Interviewer: The target is an ABC-type transport system ATP-binding protein, whose probable substrate is branched-chain amino acids.

Target sequence: MTLLDVSGLKSGYGEFIVIHDVDLSIERDEMVTIIGPNGAGKSTLLKSIVGLTDIKTGEILLNDIDVTDVPPEEKIYNGICYVPQVDNVFPNLTILENLKMGAWALDSTDDTFEDRVEEVYKRFPVLEERPQQKARTLSGGQQQMVAMGAALMLDPNLLILDEPSAGLAPQLVDDVFEKIVEINEQSETAVLMVEQNARRALEESDRGVVLDLGETKMRGAGTELLESDEAQELYLGT

Starting binder sequence: MRRRFSKEKLRLLIKALHEYAEEDGKDVTEEEIEEEVNRILEENPDADVYEIVEEVGEKFNIDEEYLERIYLLMGIPPPRR

Computed backbone of the complex, before any changes:
């Protein structure tokens, strides 16, 4: 069942066009990774899906509903959480306070808050160890786990991650990818991510999309892209 | 009875607004932000979070890029410009 369908997308910021012609689809429970060179428009594509850019042409369907011209604050964007690459926590709030902020859309009397915190702690046990610790004192890997935990507080249908492993030491990269895979497999949450760790991300993904110069250049199963001579020569490197 | 937000939600929103006002280089205290939030709610008890953030941002001249980040981290979409 298709959750997201982007076709012929052209978008940018005012008159500055970054995305020139992009096609992308995501099925429910699917993990999809976007790769491509720096400047290809990867982050702008993610922002276009969540309504943060000026869409010039093309269509975006969410749950088969055309949301191309729908303001992002409308209820049909509920169920999408976007985690930016940088500044993705409130550094002077505690771990628990960051989770509370991520749960903003829940009613203030919603009894499920404590259950959702418990689920986040089960996925990220390190967050439960010191819930009153300010986020600014955490390692980069722990801050990333706070950011993802806060996004999960609303139990999204689609989790969008902008370079979630960027700047992390290699061991922490593996930890972050393991958690992303757990979210996708155990929560039935679709994942769309942009990564510079292209081989690692494609190994875990159902499908990949190669973005170059604002256009969809290749797409296929993650394993097919990993084995493609063209993708290896042009986009995957050594 | 007519409260739209819990005291805890308002406390956290005020702290987040103050944090980003400081990041934007504004000379405003958390108490000043709290007073403005209370004034907004006294004048319009049905104000939603978008109205509060917009009016506080306008009052203290906080750049929209900081306000956008607050919405994203709260798991709600920024308003369309």
């Amino acid at each position: 069942m298709t959750l997201l369908d982007v076709s012929g997308l052209k978008s940018g910021y005012g008159e500055f066009i970054v995305i020139h012609d992009v096609d992308l689809s995501i099925e429910r429970d699917e993990m999809v990774t976007i790769i491509g060179p720096n400047g290809a428009g990867k982050s702008t594509l993610l922002k276009s899906i969540v309504g943060l850019t000026d869409i010039k042409t093309g269509e975006i369907l969410l749950n088969d509903i055309d949301v191309t011209d729908v303001p992002p604050e409308e209820k049909i964007y509920n169920g999408i959480c976007y985690v930016p690459q940088v500044d993705n926590v409130f550094p002077n709030l505690t771990i628990l306070e960051n989770l509370k902020m991520g749960a903003w859309a829940l009613d203030s009397t919603d009894d499920t808050f404590e259950d959702r915190v418990e689920e986040v702690y089960k996925r990220f046990p390190v967050l439960e160890e010191r819930p009153q610790q300010k986020a600014r004192t955490l390692s980069g890997g722990q801050q990333q786990m706070v950011a993802m935990g806060a996004a999960l507080m609303l139990d999204p249908n689609l989790l969008i991650l902008d370079e979630p492993s960027a700047g992390l030491a290699p061991q922490l990269v593996d930890d972050v990818f393991e958690k992303i895979v757990e979210i996708n497999e155990q929560s039935e949450t679709a994942v769309l991510m942009v990564e510079q760790n292209a081989r690692r991300a494609l190994e875990e993904s159902d499908r990949g999309v190669v973005l170059d110069l604002g256009e969809t250049k290749m797409r296929g199963a993650g394993t097919e892209l990993l084995e493609s001579d063209e993708a290896q020569e042009l986009y995957l490197g050594t | 009875m007519r409260r739209r937000f819990s005291k805890e939600k308002l406390r956290l929103l005020i702290k987040a607004l103050h944090e980003y006002a400081e990041e934007d280089g504004k000379d405003v205290t958390e108490e000043e932000i709290e007073e403005e939030v209370n004034r907004i709610l006294e004048e319009n008890p049905d104000a939603d979070v978008y109205e509060i953030v917009e009016e506080v941002g306008e009052k203290f001249n906080i750049d929209e890029e900081y306000l956008e980040r607050i919405y994203l981290l709260m798991g709600i979409p920024p308003p369309r410009r």

Designer: The structures and binding effects described here may be plausible, but all are computed, not measured.

Interviewer: What happens with binder Leu12 to Phe?

Designer: Leu12, in helix 1, rests against the target's Glu97, Lys100 and Met101. The mutant ranks far worse than the starting design and is dropped. Phe touches the same three residues, so the contacts alone don't explain the loss; a rigid ring may fit poorly in a space suited to leucine.

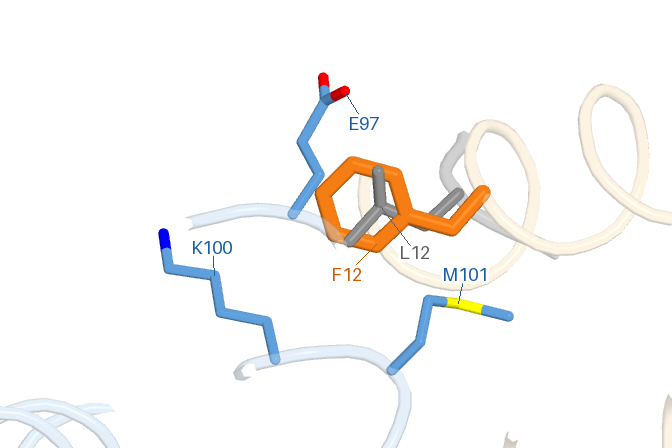
Leu12 to Phe beside target Glu97, Lys100 and Met101, with the old side chain gray, the new one orange and target residues blue. Here and below, any dashes link polar atoms that lie close in one sampled model; some don't hold up in repeat predictions, and the text doesn't count them.

Interviewer: And Tyr20 to Ile, further along that helix?

Designer: Tyr20 lies against target Phe90. The mutation is predicted to be neutral, so the starting design stays. Ile also reaches Phe90, suggesting that this contact needs nonpolar surface more than a ring.

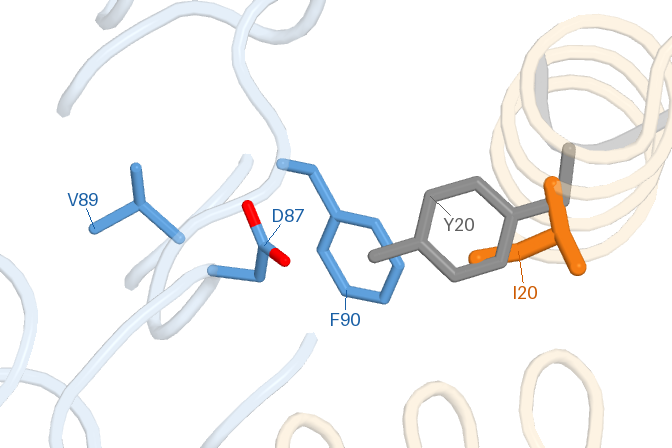
Tyr20 to Ile, with target Asp87, Val89 and Phe90.

Interviewer: What about its neighbor, Glu19 to Tyr?

Designer: Glu19 meets a target loop at Phe90, Pro91 and Asn92. Computed binding goes up, and this mutant becomes the running best. Tyr keeps Pro91 and Asn92, while binder Lys15 gains a backbone hydrogen bond to Asn92. An aromatic ring may cover the proline better than a charged side chain does, though contacts elsewhere shift too.

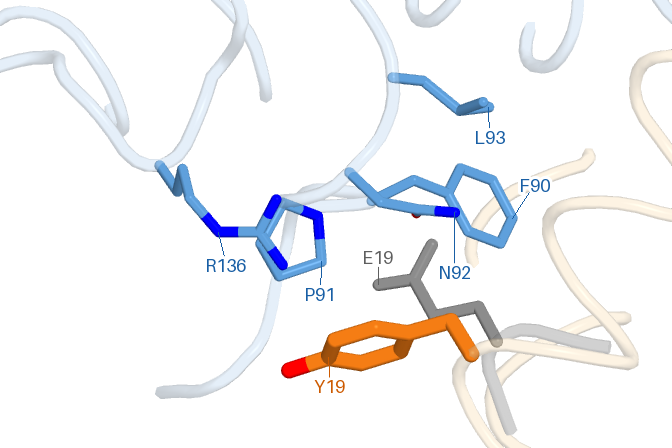
Glu19 to Tyr, with target Phe90, Pro91, Asn92 and Leu93.

Interviewer: How does Arg80 to Lys fare, in the binder's tail?

Designer: Arg80 hydrogen-bonds to the target backbone at Gly51 and Val70 and touches Pro72. The mutant ranks about level with the running best and is not kept. Lys retains Pro72 and trades those bonds for a backbone hydrogen bond to target Glu73, so arginine's bonds seem dispensable.

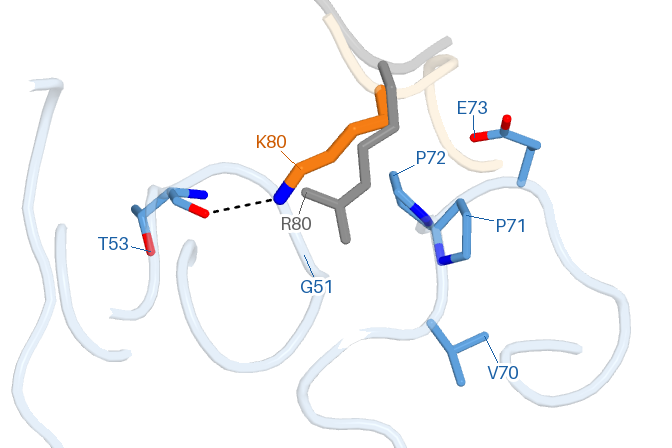
Arg80 to Lys, with target Gly51, Val70, Pro72 and Glu73.

Interviewer: Suppose the binder takes Arg11 to His, Leu12 to Ala, Tyr50 to Leu and Ile76 to Phe together.

Designer: Arg11 forms a salt bridge with target Glu97, beside Leu12's site. Tyr50, in helix 3, grazes target Glu73, and loop residue Ile76 leans on target Trp104. The combination ranks lower and is discarded. His11 loses the bridge, Ala12 no longer reaches target Lys100, and binder Glu8 loses its bridge to that lysine. These losses may outweigh the fuller contacts of Leu50 and Phe76, but no mutation is isolated.

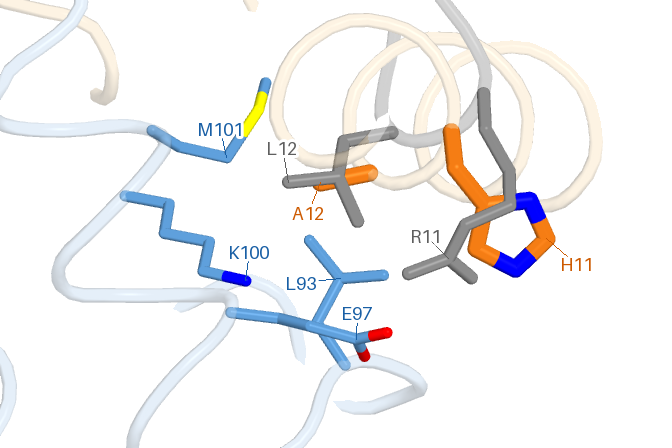
Leu12 to Ala and Arg11 to His, with target Leu93, Glu97, Lys100 and Met101.

Interviewer: What does Ala16 to His do?

Designer: Ala16, in binder helix 1, sits against target Phe90. The mutation is predicted to be strongly deleterious, so Ala stays. His still touches Phe90, but binder Tyr20 loses contact with it. The larger, more polar side chain probably crowds a spot where the helix approaches closely.

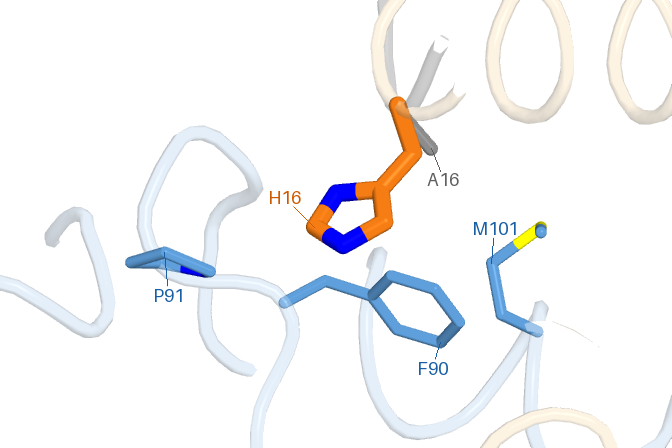
Ala16 to His, with target Phe90, Pro91 and Met101.

Interviewer: And the binder combination Phe5 to Tyr, Lys9 to Arg, Leu12 to Arg and Arg80 to Tyr?

Designer: Phe5 and Lys9 both touch target Trp104, and Lys9 bonds to the backbone there and at Leu106. Leu12 and Arg80 sit as before. Computed binding goes down, and none is kept. Arg12 brings positive charge near target Lys100, whose bridge to binder Glu8 disappears. Repulsion is a plausible cause, although Arg9 and Tyr80 also lose hydrogen bonds.

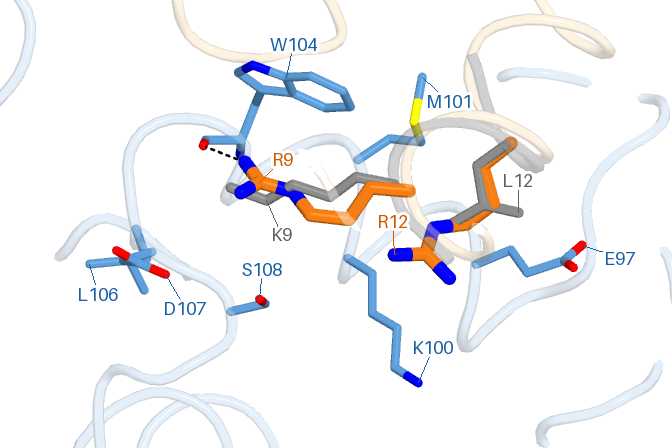
Leu12 to Arg and Lys9 to Arg, with target Glu97, Lys100, Met101, Trp104 and Leu106.

Interviewer: What about Phe5 to Tyr with Leu72 to Ile, Gly75 to Asn and Ile76 to Leu?

Designer: Leu72, in binder helix 4, contacts target Tyr82. Gly75, in the following loop, only brushes target Leu154, while Phe5 and Ile76 meet target Trp104. This mutant ranks higher, and all four mutations enter the running best. Asn75 nestles against target Cys81, Gly102 and Leu154 and hydrogen-bonds to the backbone of Gly102 and Ala150. Ile72 adds target Pro84, while Tyr5 and Leu76 keep Trp104. An amide that fills a gap and pairs with backbone groups is an attractive explanation, but the credit belongs to the set.

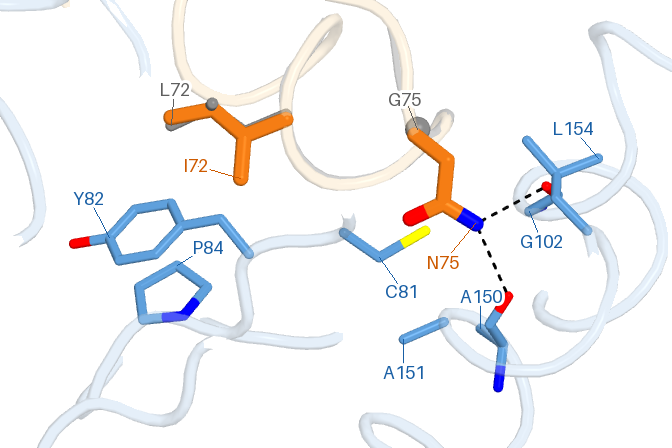
Gly75 to Asn and Leu72 to Ile, with target Cys81, Tyr82, Pro84, Gly102, Ala150 and Leu154.

Interviewer: What follows from binder Ile72 to Val?

Designer: Ile72 touches target Tyr82 and Pro84. Computed binding hardly moves, and Ile remains. Val holds both contacts and adds target Leu52, so a smaller branched side chain appears sufficient.

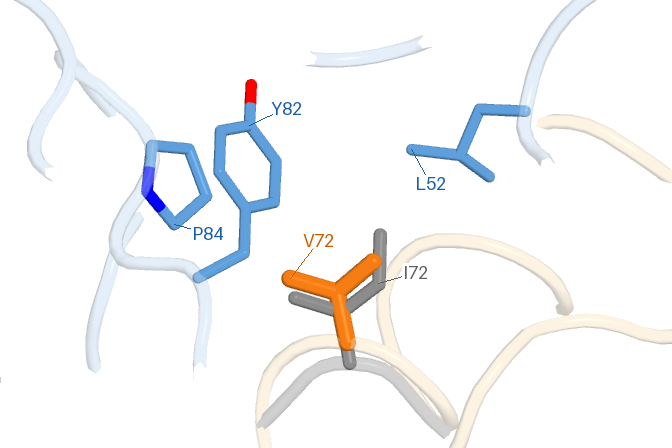
Ile72 to Val, with target Leu52, Tyr82 and Pro84.

Interviewer: Take Tyr19 to Arg, Leu73 to His, Pro77 to Val and Pro78 to Leu in the binder.

Designer: Tyr19 covers target Pro91 and Asn92, and Leu73, in helix 4, meets target Asn88, Val89 and Phe90. Pro77 touches target Pro72 and Glu73, and Pro78 target Leu52. The set is predicted to be deleterious and is left behind. His73 keeps its neighbors and bonds to target Asp87's backbone, but binder Arg69 swaps its hydrogen bonds to that loop for a salt bridge. Val77 moves to target Tyr77. A polar ring beside Phe90 or a floppier tail could each be costly.

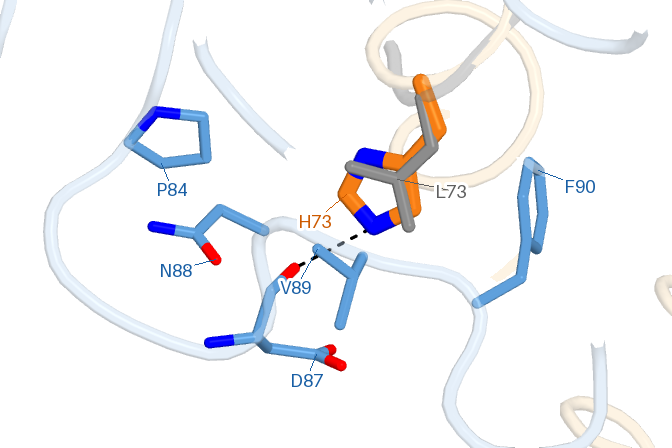
Leu73 to His, with target Pro84, Asp87, Asn88, Val89 and Phe90.

Interviewer: How does Arg80 to Lys behave in the present running best?

Designer: Here Arg80 bonds to target Val70's backbone and touches Pro72. The prediction is again neutral, and Arg stays. Lys keeps only Pro72, further suggesting that the hydrogen bond adds little.

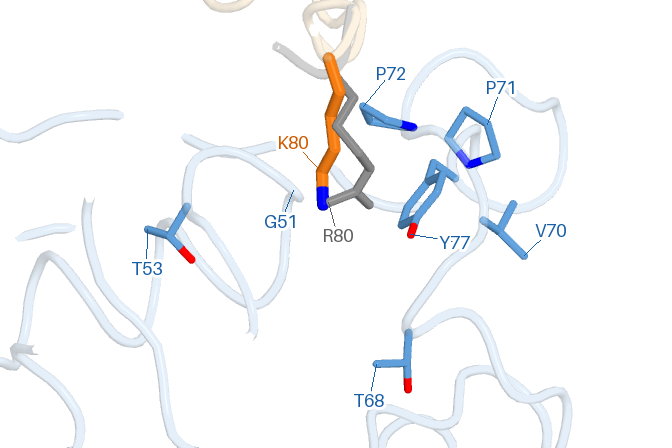
Arg80 to Lys, with target Val70, Pro71 and Pro72.

Interviewer: And Glu68 to Arg, in binder helix 4?

Designer: Glu68 has no consistent partner on the target. The mutant ranks about the same and is not adopted. Arg reaches target Leu52 and bonds to Gly51's backbone, while binder Arg80 loses its bond to target Val70. The changes may cancel, or simply matter little.

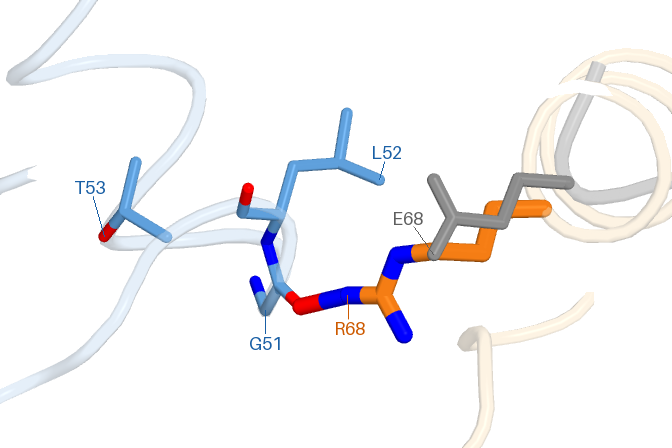
Glu68 to Arg, with target Gly51, Leu52 and Thr53.

Interviewer: What about Pro79 to Phe, in the binder's tail?

Designer: Pro79 just skims target Glu73. Computed binding is essentially unchanged, so Pro remains. Phe finds no lasting contact, which probably explains why its extra surface brings nothing.

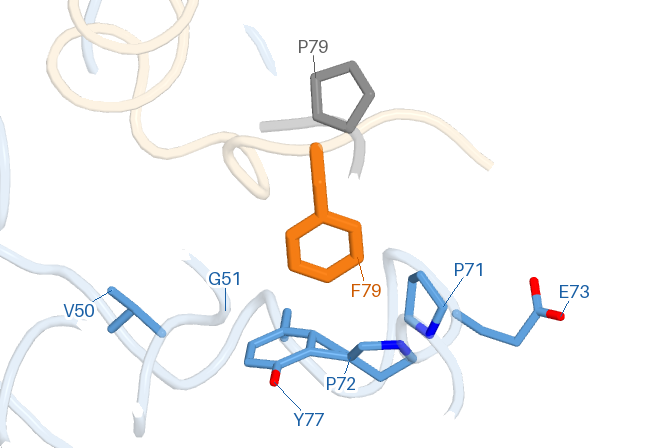
Pro79 to Phe, with target Pro72, Glu73 and Tyr77.

Interviewer: Consider binder Lys15 to Glu, Tyr19 to Glu, Val49 to Tyr and Arg80 to Val.

Designer: Lys15 contacts target Asn92 and Leu93, next to Tyr19's site. Val49, in helix 3, touches target Trp104, and Arg80 target Val70 and Pro72. The mutant ranks worse and is set aside. Tyr49 and Val80 still touch the target, but Glu15 lies near target Glu97, and binder Glu23 now nears target Asp87. Repulsion may contribute, as may undoing the earlier gain at position 19.

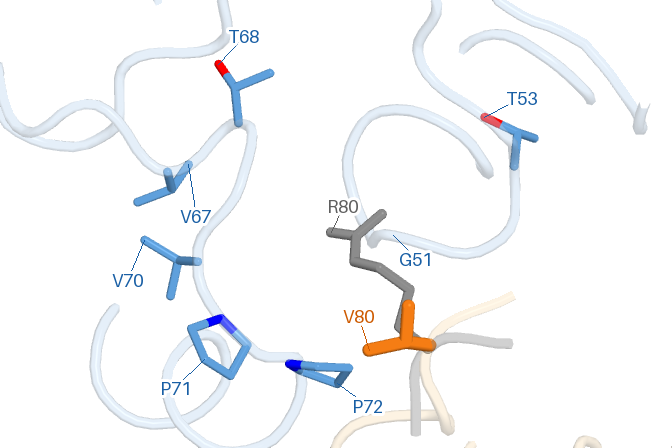
Arg80 to Val, with target Val70, Pro71 and Pro72.

Interviewer: What happens with binder Tyr5 to Asp, Arg69 to Lys, Leu73 to Phe and Leu76 to Asn?

Designer: Tyr5 and Leu76 rest on target Trp104, and Leu73 on the target's Phe90 loop. Arg69 touches target Pro84 and bonds to the backbone of Val86 and Asp87. Computed binding goes down sharply, so the running best stands. The binder shifts on the target: Asp5 and Asn76 leave Trp104, Asp5 approaches target Asp110, and Lys69 replaces the backbone bonds with a salt bridge. Phe73 reaches target Met101, Gly102 and Ala150. Lost nonpolar cover and added bulk may both hurt, but their effects cannot be separated.

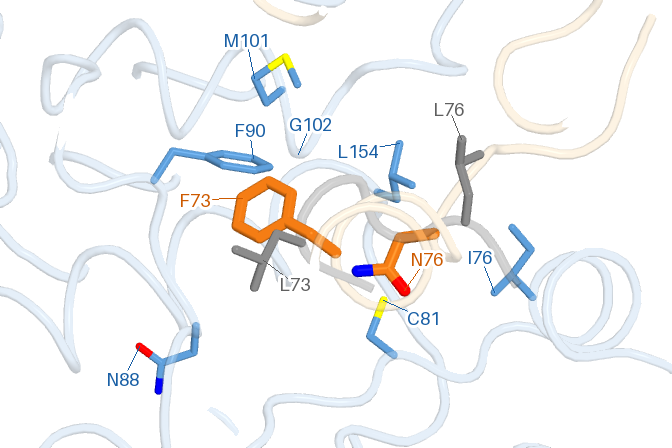
Leu73 to Phe and Leu76 to Asn, with target Cys81, Asn88, Phe90, Met101 and Gly102.

Interviewer: And binder Leu76 to Ser alone?

Designer: Leu76 lies against target Trp104. This is predicted to be neutral, and Leu is retained. Ser scarcely reaches the tryptophan, so the binder's other contacts with it presumably suffice.

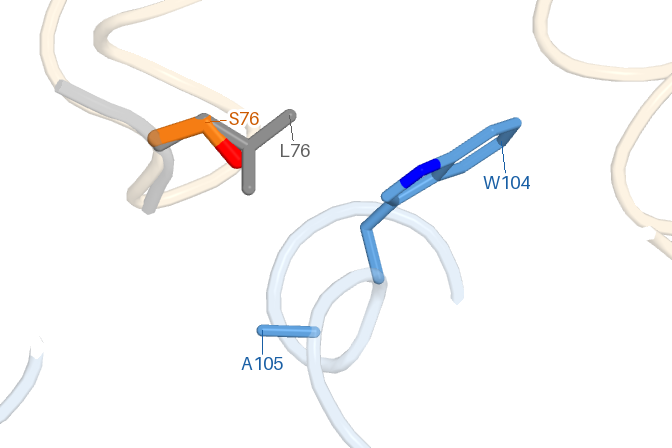
Leu76 to Ser, with target Trp104 and Ala105.

Interviewer: How about binder Tyr20 to Phe?

Designer: Tyr20 still contacts target Phe90. The mutant ranks about equally and is not carried forward. Phe preserves the contact, suggesting, as Ile does, that the hydroxyl is unnecessary.

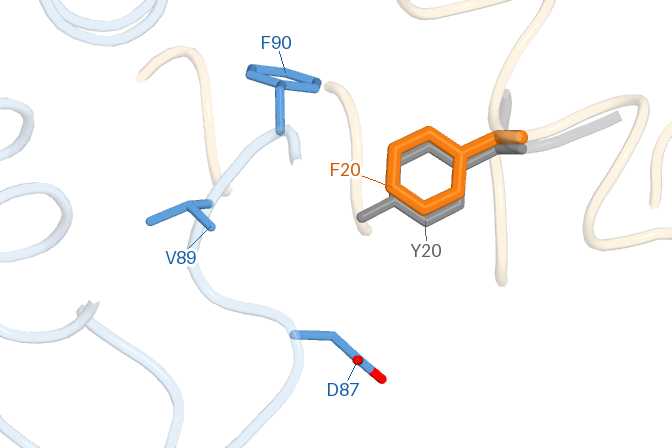
Tyr20 to Phe, with target Asp87, Val89 and Phe90.

Interviewer: Which design is best overall?

Designer: It carries Phe5 to Tyr, Glu19 to Tyr, Leu72 to Ile, Gly75 to Asn and Ile76 to Leu. It ranks far better than the start, with a confidently predicted interface.

Its sequence is: MRRRYSKEKLRLLIKALHYYAEEDGKDVTEEEIEEEVNRILEENPDADVYEIVEEVGEKFNIDEEYLERIYILMNLPPPRR

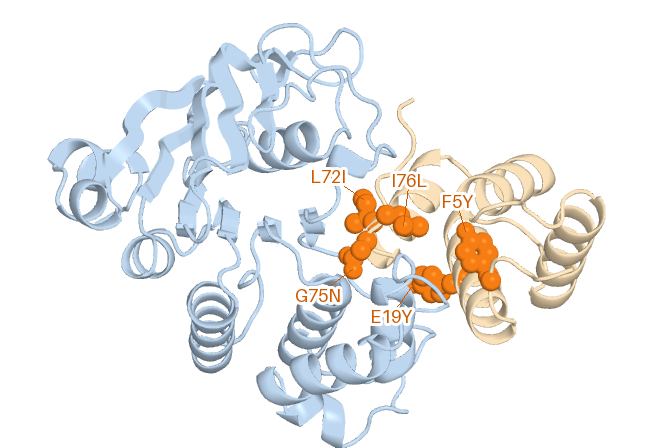
The final complex, with the target pale blue, the binder pale orange and side chains that differ from the start as orange spheres.

Interviewer: What does this target want from a binder?

Designer: The predictions favor closely fitted nonpolar contacts around target Phe90, Met101 and Trp104. On the binder, that means leucine at 12, a small residue at 16 and probably leucine at 73, with Tyr5, Lys9, Leu13, Val49 and Met74 around the tryptophan. They favor tyrosine at 19, against target Pro91. Binder Asn75 and Arg69 bond to the target backbone, and Glu8 and Arg11 supply salt bridges, though their support comes only from combined mutants.

Binder positions 20 and 72 accept several hydrophobic side chains, while 68, 76, 79 and 80 tolerate the single mutations tried. The predictions most clearly disfavor a ring at 12 or 16 and, more tentatively, like charges beside target Glu97, Lys100 or Asp110.